Engineer: How does the starting nanobody sit on its target, a bacterial HigA-family addiction module antidote protein?

Target: MMKRKPTHPGEFVREDILEEFSLSRKQLAELLGVSEKTVSELADQRRGLSPDMALRIGRFTKTNPKTWMNLQITWDLWEASTKKSASIRKVRPFVEPDLVGQS

Starting nanobody: QVQLQESGGGLVQAGGSLRLSCAASGISISRADLAWYRQTPGKQRERIAIIYKDDVVLYVDSVKGRFTISRDDAKNTMYLQMNSLIPEDTAVYYCNLRLKKDGKTPRFWGRGTQVTVSS

A model of the two together, with the target as the first chain:
Amino acid sequence: MMKRKPTHPGEFVREDILEEFSLSRKQLAELLGVSEKTVSELADQRRGLSPDMALRIGRFTKTNPKTWMNLQITWDLWEASTKKSASIRKVRPFVEPDLVGQS
Amino acid sequence: QVQLQESGGGLVQAGGSLRLSCAASGISISRADLAWYRQTPGKQRERIAIIYKDDVVLYVDSVKGRFTISRDDAKNTMYLQMNSLIPEDTAVYYCNLRLKKDGKTPRFWGRGTQVTVSS
């Protein structure tokens, strides 16, 4: 299955929170009760979206925090599959031993 | 020239259903994020549902479980199925498309369609 590169959760923060509500990163940080560094690093895709941030964002935007966590899970799986694919592909599915005489 | 045209609005009794459509021309909706907004007089426009290009969907709590956003890329059209309507859903509904291109995310808006829910 060919999967497109997913959107990083930070892009959702930029487009769906900062731009949507016309907020600066400093203003959003104050409203969420987190540091400006946290907001900036997330918005610049240098930091992942934590469960704590998903809860804060969910409350702020009146959206389900689980949806925000699913965005991060999708990104993390894609990133791991592209960066460490060789070692991951060395893991083979379990193959049950041949069962002689089964009937 | 990019155009978005909403349809399917109208008058409906509380508890009823409507299906809104947003047909796009001049741009493909594939690989775009698509959203529905609504606005009542004197209030700010509120985004109520978004479907992202990877089919992730996000709803505000006030519509979750009642509204369903969907897309049909072959018809270049987005939909909003609205069930269990209440008078508080009365608003002008706008469709919105955004597409990231060259580090920018231009946004496009429809002209809106009125939905009126009578008690």

Analyst: All structures and binding outcomes here come from a structure prediction model, not from measurement. Numbering is sequential along each chain. The binder's Tyr37, Arg47, Tyr52, Arg98 and Arg107 face an acidic helical patch formed by target Glu15, Asp16 and Glu20. In CDR2, Tyr52, Val56 and Leu58 rest against target Phe12, Leu71 and Trp68, respectively.

Engineer: What does R98G do in CDR3?

Analyst: Arg98 lies against target Glu15 and forms a salt bridge with Asp16. Predicted binding is reduced. No reliable pose emerges, but losing that charge pair is a plausible cause.

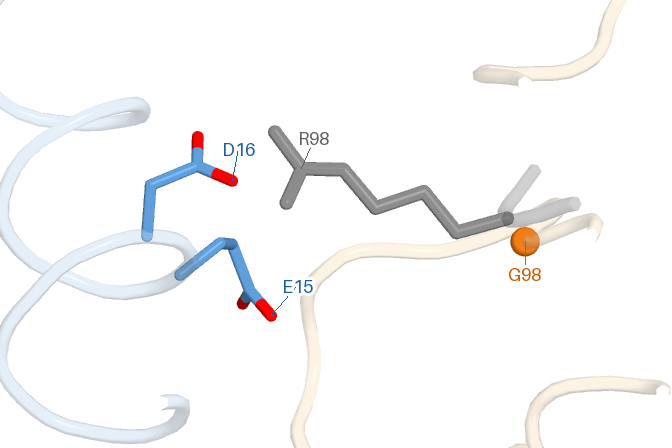
R98G beside target Glu15 and Asp16, with the old side chain gray, the new orange and target residues blue. These views use one predicted model apiece and draw its polar contacts as dashes; the text follows the consensus of the predictions, so the two can differ.

Engineer: And Y52L with L58Y?

Analyst: Tyr52 touches target Phe12 and hydrogen-bonds to Asp16, while Leu58 meets target Thr63, Thr67 and Trp68. Predicted affinity decreases. The placement is uncertain; leucine cannot keep that hydrogen bond, though either mutation could be responsible.

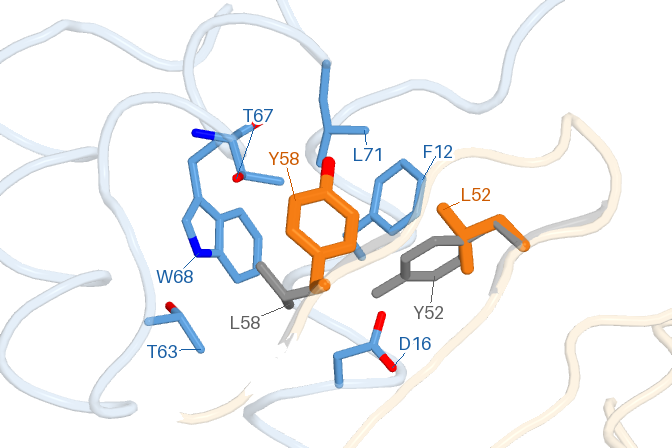
Y52L and L58Y overlaid on the earlier pose, near target Phe12, Asp16 and Trp68.

Engineer: What about K53H?

Analyst: Lys53, in CDR2, hydrogen-bonds with target Arg4 and Thr7. Predicted binding is essentially unchanged, so the starting sequence remains the working design. Without a dependable pose, the contacts offer no explanation.

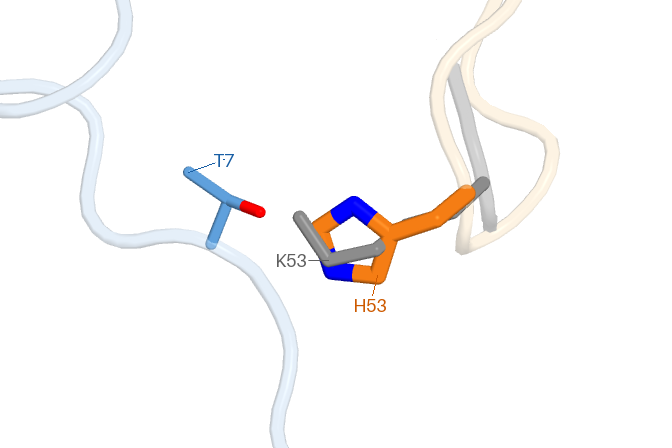
K53H near target Thr7.

Engineer: How does R107K fare?

Analyst: Arg107, in CDR3, forms salt bridges with target Glu15 and Glu20 and bonds to the Glu15 backbone. Predicted affinity holds about level, and the mutation is not kept. Lysine only grazes target Glu20, so retaining the charge may be enough.

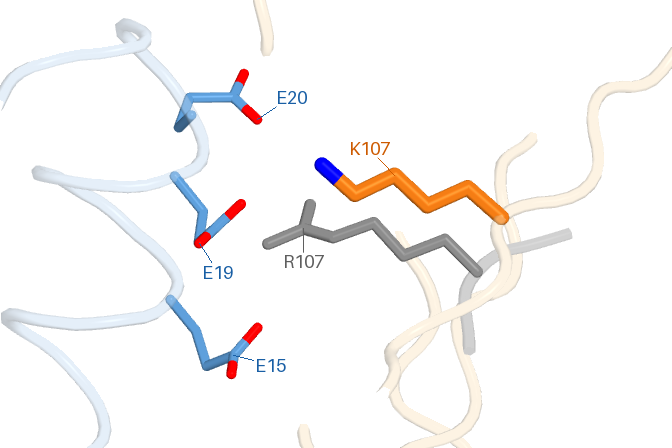
R107K with target Glu15, Glu19 and Glu20.

Engineer: And R107L together with D54S?

Analyst: Arg107 has those same bridges, and Asp54 in CDR2 brushes target Arg4, Pro6 and Thr7. This variant is less likely to bind, by the model. Its pose is unresolved; the lost positive charge may matter, but the trial does not isolate it.

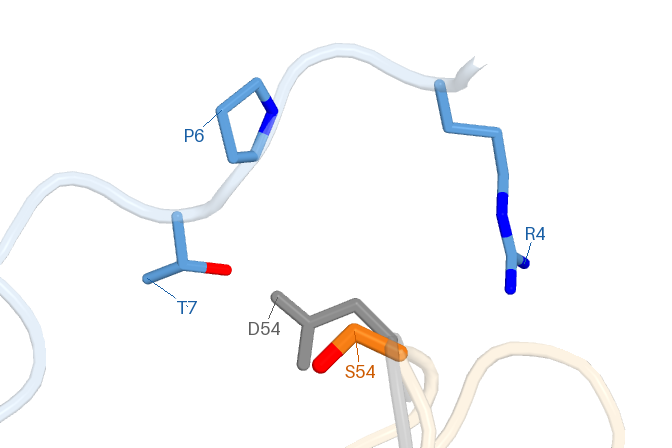
D54S overlaid on the earlier pose, beside target Arg4, Pro6 and Thr7.

Engineer: What happens with Y59F and R98S?

Analyst: Tyr59 in CDR2 skims target Lys62 and Thr63, while Arg98 pairs with target Asp16. Predicted binding is reduced, with no trustworthy pose. As with glycine, a small neutral residue at 98 probably suits the acidic patch poorly.

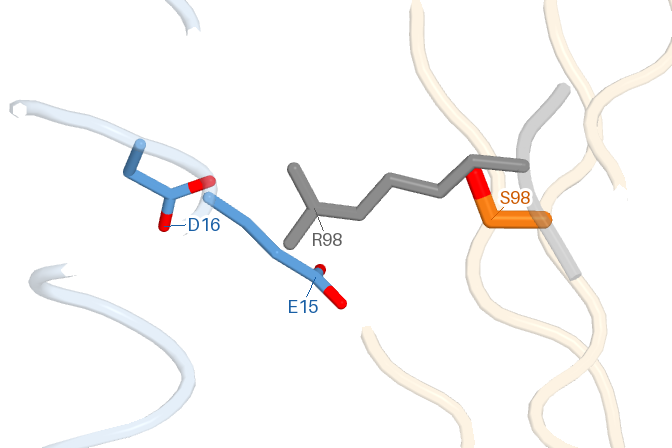
R98S beside target Glu15 and Asp16.

Engineer: What about Y52H?

Analyst: Tyr52 sits against target Phe12 and Asp16, hydrogen-bonding to the latter. Predicted binding is greatly improved, and this becomes the working design. His52 keeps the Phe12 contact and the hydrogen bond, and framework Arg47 gains a salt bridge to target Glu20. Some contacts go, including Lys100's bridge to target Glu11, and binder Asp33 now lies near the like-charged target Glu15. The smaller polar ring may let the interface settle more favorably.

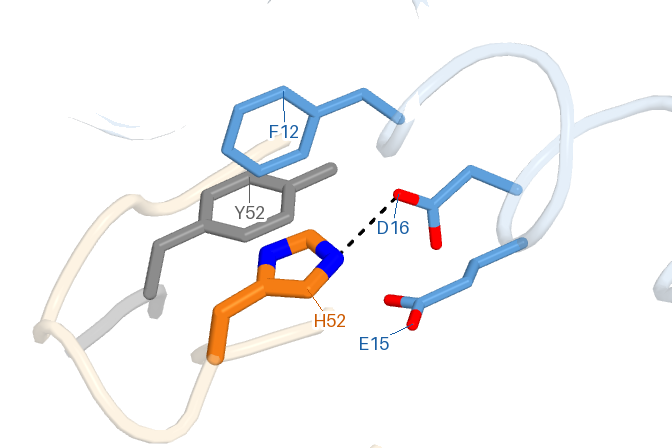
Y52H with target Phe12, Glu15 and Asp16.

Engineer: What do D33N and D54E do?

Analyst: Asp33, in CDR1, is close to target Glu15, and Asp54 now hydrogen-bonds to target Thr7. Predicted affinity decreases. Both new residues hydrogen-bond to those partners, but Arg98 loses its packing and salt bridge with target Glu15, which may outweigh the new bonds.

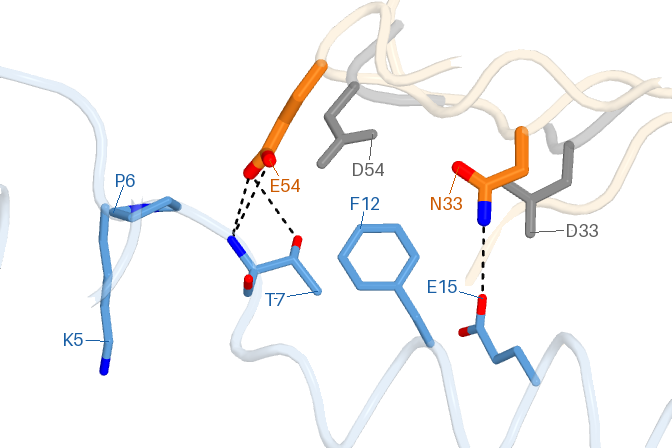
D33N and D54E near target Thr7, Phe12 and Glu15.

Engineer: And I50V with V57T, in CDR2?

Analyst: Ile50 lightly contacts target Asp16, as Val57 does target Thr67. Predicted binding is about unchanged, and neither is kept. Lys100 regains its bridge to target Glu11, while both mutated residues stay marginal, which probably explains the tolerance.

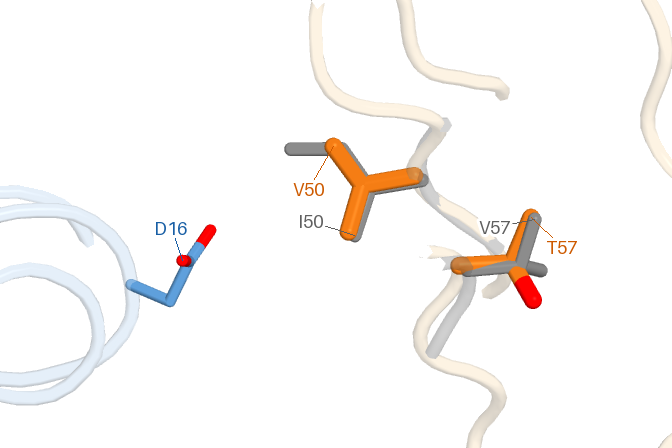
I50V and V57T with target Asp16.

Engineer: What does D33N do alone?

Analyst: It removes the negative charge facing target Glu15. By the model, the variant is less likely to bind. Asn33 hardly reaches that glutamate, and Arg98 loses packing and a backbone hydrogen bond there. Both D33N variants disturb Arg98, suggesting that Asp33 helps position it despite the apparent repulsion.

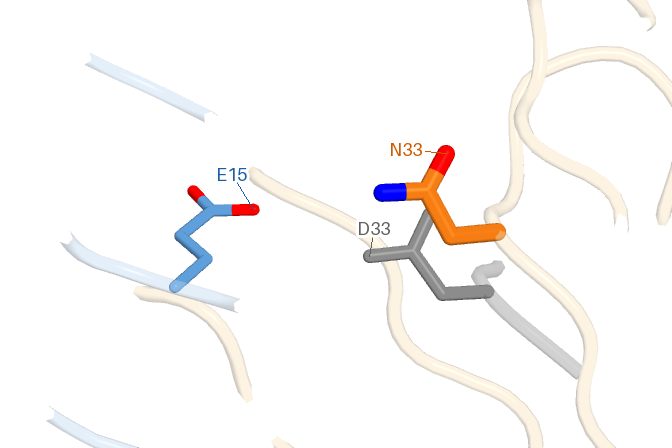
D33N beside target Glu15.

Engineer: How about R98K with T105I?

Analyst: Arg98 bridges target Glu15 and Asp16, and Thr105, also in CDR3, grazes target Glu19. Predicted affinity increases, and both join the working design. Lys98 only brushes target Glu19, but Ile105 rests against it and Arg107 gains a salt bridge to it. Framework Asp61 also gains packing against target Lys62. CDR3 may benefit from engaging Glu19 while staying positive, though neither mutation can be credited alone.

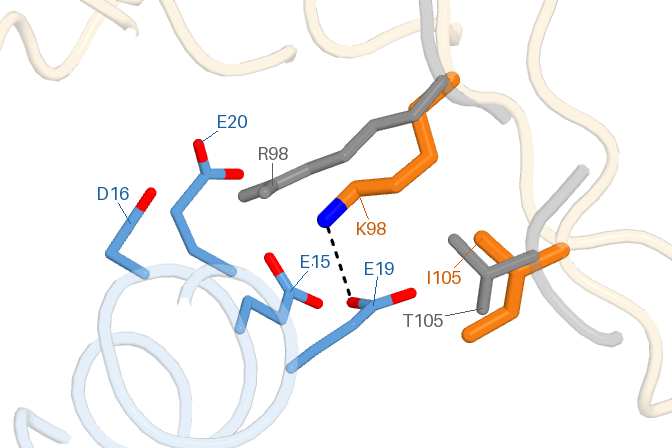
R98K and T105I with target Glu15, Asp16, Glu19 and Glu20.

Engineer: What about I50R and D54F?

Analyst: Ile50 just reaches target Asp16, and Asp54 hydrogen-bonds to target Thr7. Predicted binding is sharply reduced. Arg50 bridges target Glu15 and Asp16, and Phe54 trades the Thr7 bond for contact with target Arg4. Meanwhile, binder Val56, Leu58 and Lys64 lose their packing against target Leu71, Trp68 and Asn64. The bulkier side chains may pry that flank away, costing more than the salt bridges return.

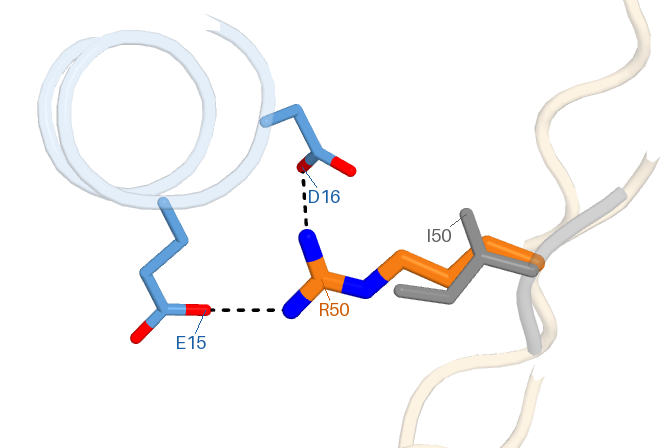
I50R beside target Glu15 and Asp16.

Engineer: And K53R with V57E?

Analyst: Lys53 has only slight contact with target Glu11, and Val57 with target Thr67. Modelled affinity decreases. Arg53 forms a salt bridge to target Glu11 and Glu57 stays peripheral, but Arg107 loses its bridge to target Glu19, possibly the more valuable pairing.

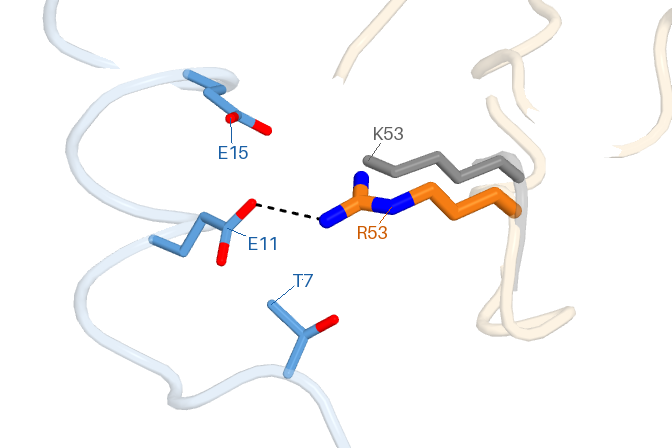
K53R near target Thr7, Glu11 and Glu15.

Engineer: How do L58R and Y59N fare?

Analyst: Leu58 nestles against target Asp16, Thr67 and Trp68, while Tyr59 skims target Lys62 and Thr63. The model makes this variant far less likely to bind. It cannot be placed reliably. A long charged side chain may fit leucine's partly nonpolar site badly, although Y59N could contribute.

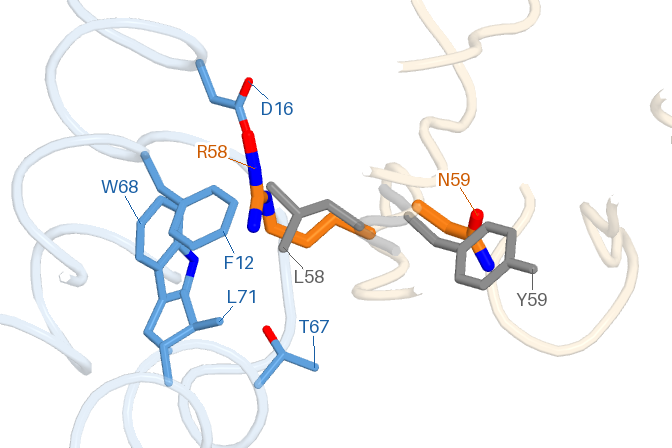
L58R and Y59N near target Asp16, Thr67 and Trp68.

Engineer: What happens with D54G and R107H?

Analyst: Asp54 bonds to target Thr7, and Arg107 lies along target Glu19 in a salt bridge. Predicted binding is reduced. Gly54 merely grazes target Arg4, and His107 makes no lasting contact. Lys98 picks up a bridge to target Glu20, apparently too little compensation.

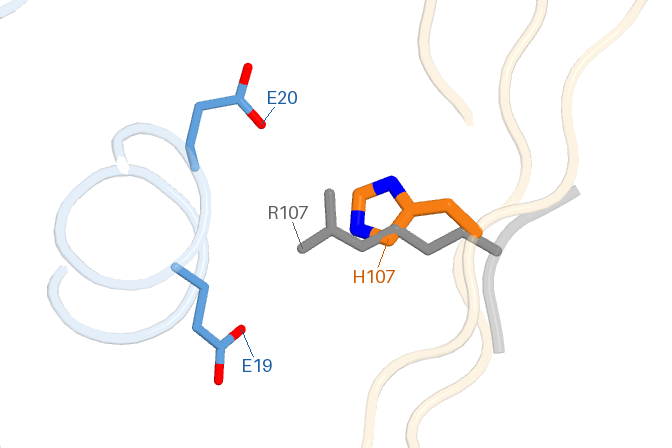
R107H with target Glu19 and Glu20.

Engineer: And V57E with P106T?

Analyst: Val57 brushes target Thr67, and Pro106 in CDR3 has no stable target contact. Predicted binding is improved, so both enter the working design. Neither new residue gains a contact, and Leu58 loses its packing against target Trp68, so the contacts do not explain the result. Replacing proline might relax the loop, but that mutation is never tried alone.

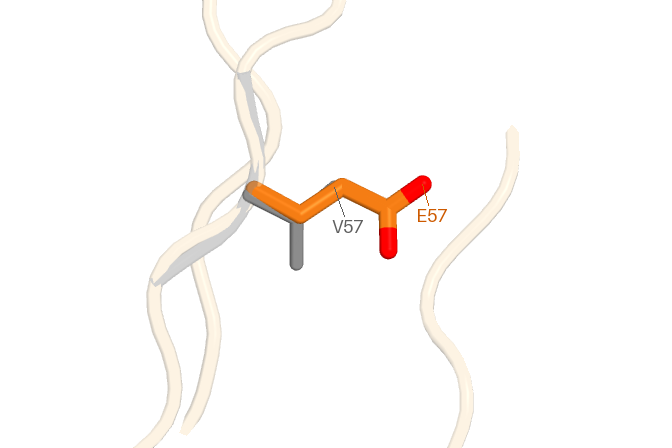
V57E, with no target residue close enough to draw.

Engineer: What about D55W with K100Y?

Analyst: Asp55 in CDR2 has no consistent target contact. Lys100 in CDR3 bridges target Glu15, close to the like-charged target Arg14. Predicted affinity decreases. Trp55 finds no partner, Tyr100 leans on target Glu15, and Lys98 bonds to that glutamate's backbone. The lost salt bridge is a plausible cause, though D55W may share responsibility.

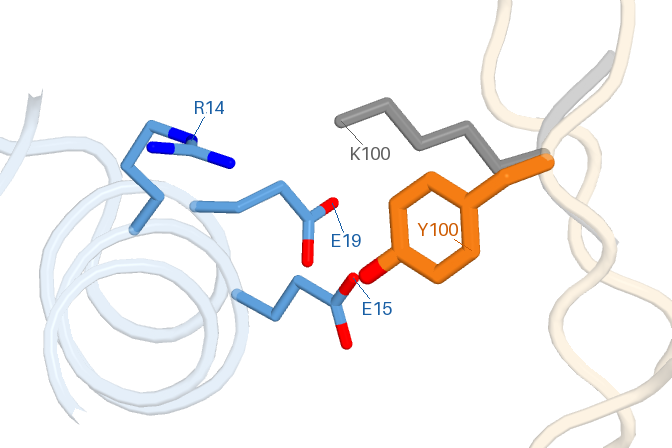
K100Y near target Arg14, Glu15 and Glu19.

Engineer: Which design comes out best overall?

Analyst: The one carrying Y52H, V57E, R98K, T105I and P106T. Its predicted binding is greatly improved over the start, with moderate confidence in the modelled interface.

Final nanobody: QVQLQESGGGLVQAGGSLRLSCAASGISISRADLAWYRQTPGKQRERIAIIHKDDVELYVDSVKGRFTISRDDAKNTMYLQMNSLIPEDTAVYYCNLKLKKDGKITRFWGRGTQVTVSS

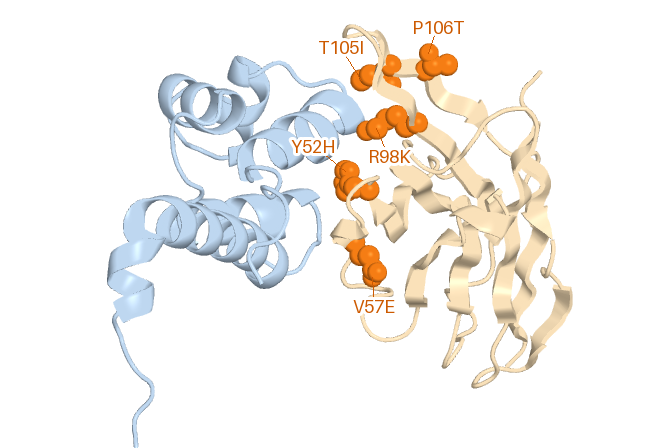
The final complex, with the target pale blue, the binder pale orange and side chains that differ from the start as orange spheres.

Engineer: What does this target want from a binder?

Analyst: The predictions favor positive side chains at binder positions 47, 98, 100 and 107, facing target Glu15, Asp16, Glu19 and Glu20, with binder Tyr37 hydrogen-bonding and Ile105 packing alongside. The clearest single preference is histidine at 52, which touches target Phe12 while bonding to Asp16. They also favor keeping the binder's nonpolar Val56 and Leu58, its Asp54 against target Thr7, and its Asp33 despite the neighboring negative charge. Framework Asp61 and Lys64 contact the target's Lys62 to Asn64 loop, though neither is varied.

They disfavor neutral replacements at binder positions 33 and 98 and, on the evidence of paired mutations only, at 100 and 107, along with bulkier residues at 50 and 58. An added salt bridge is not expected to help when it costs established contacts elsewhere.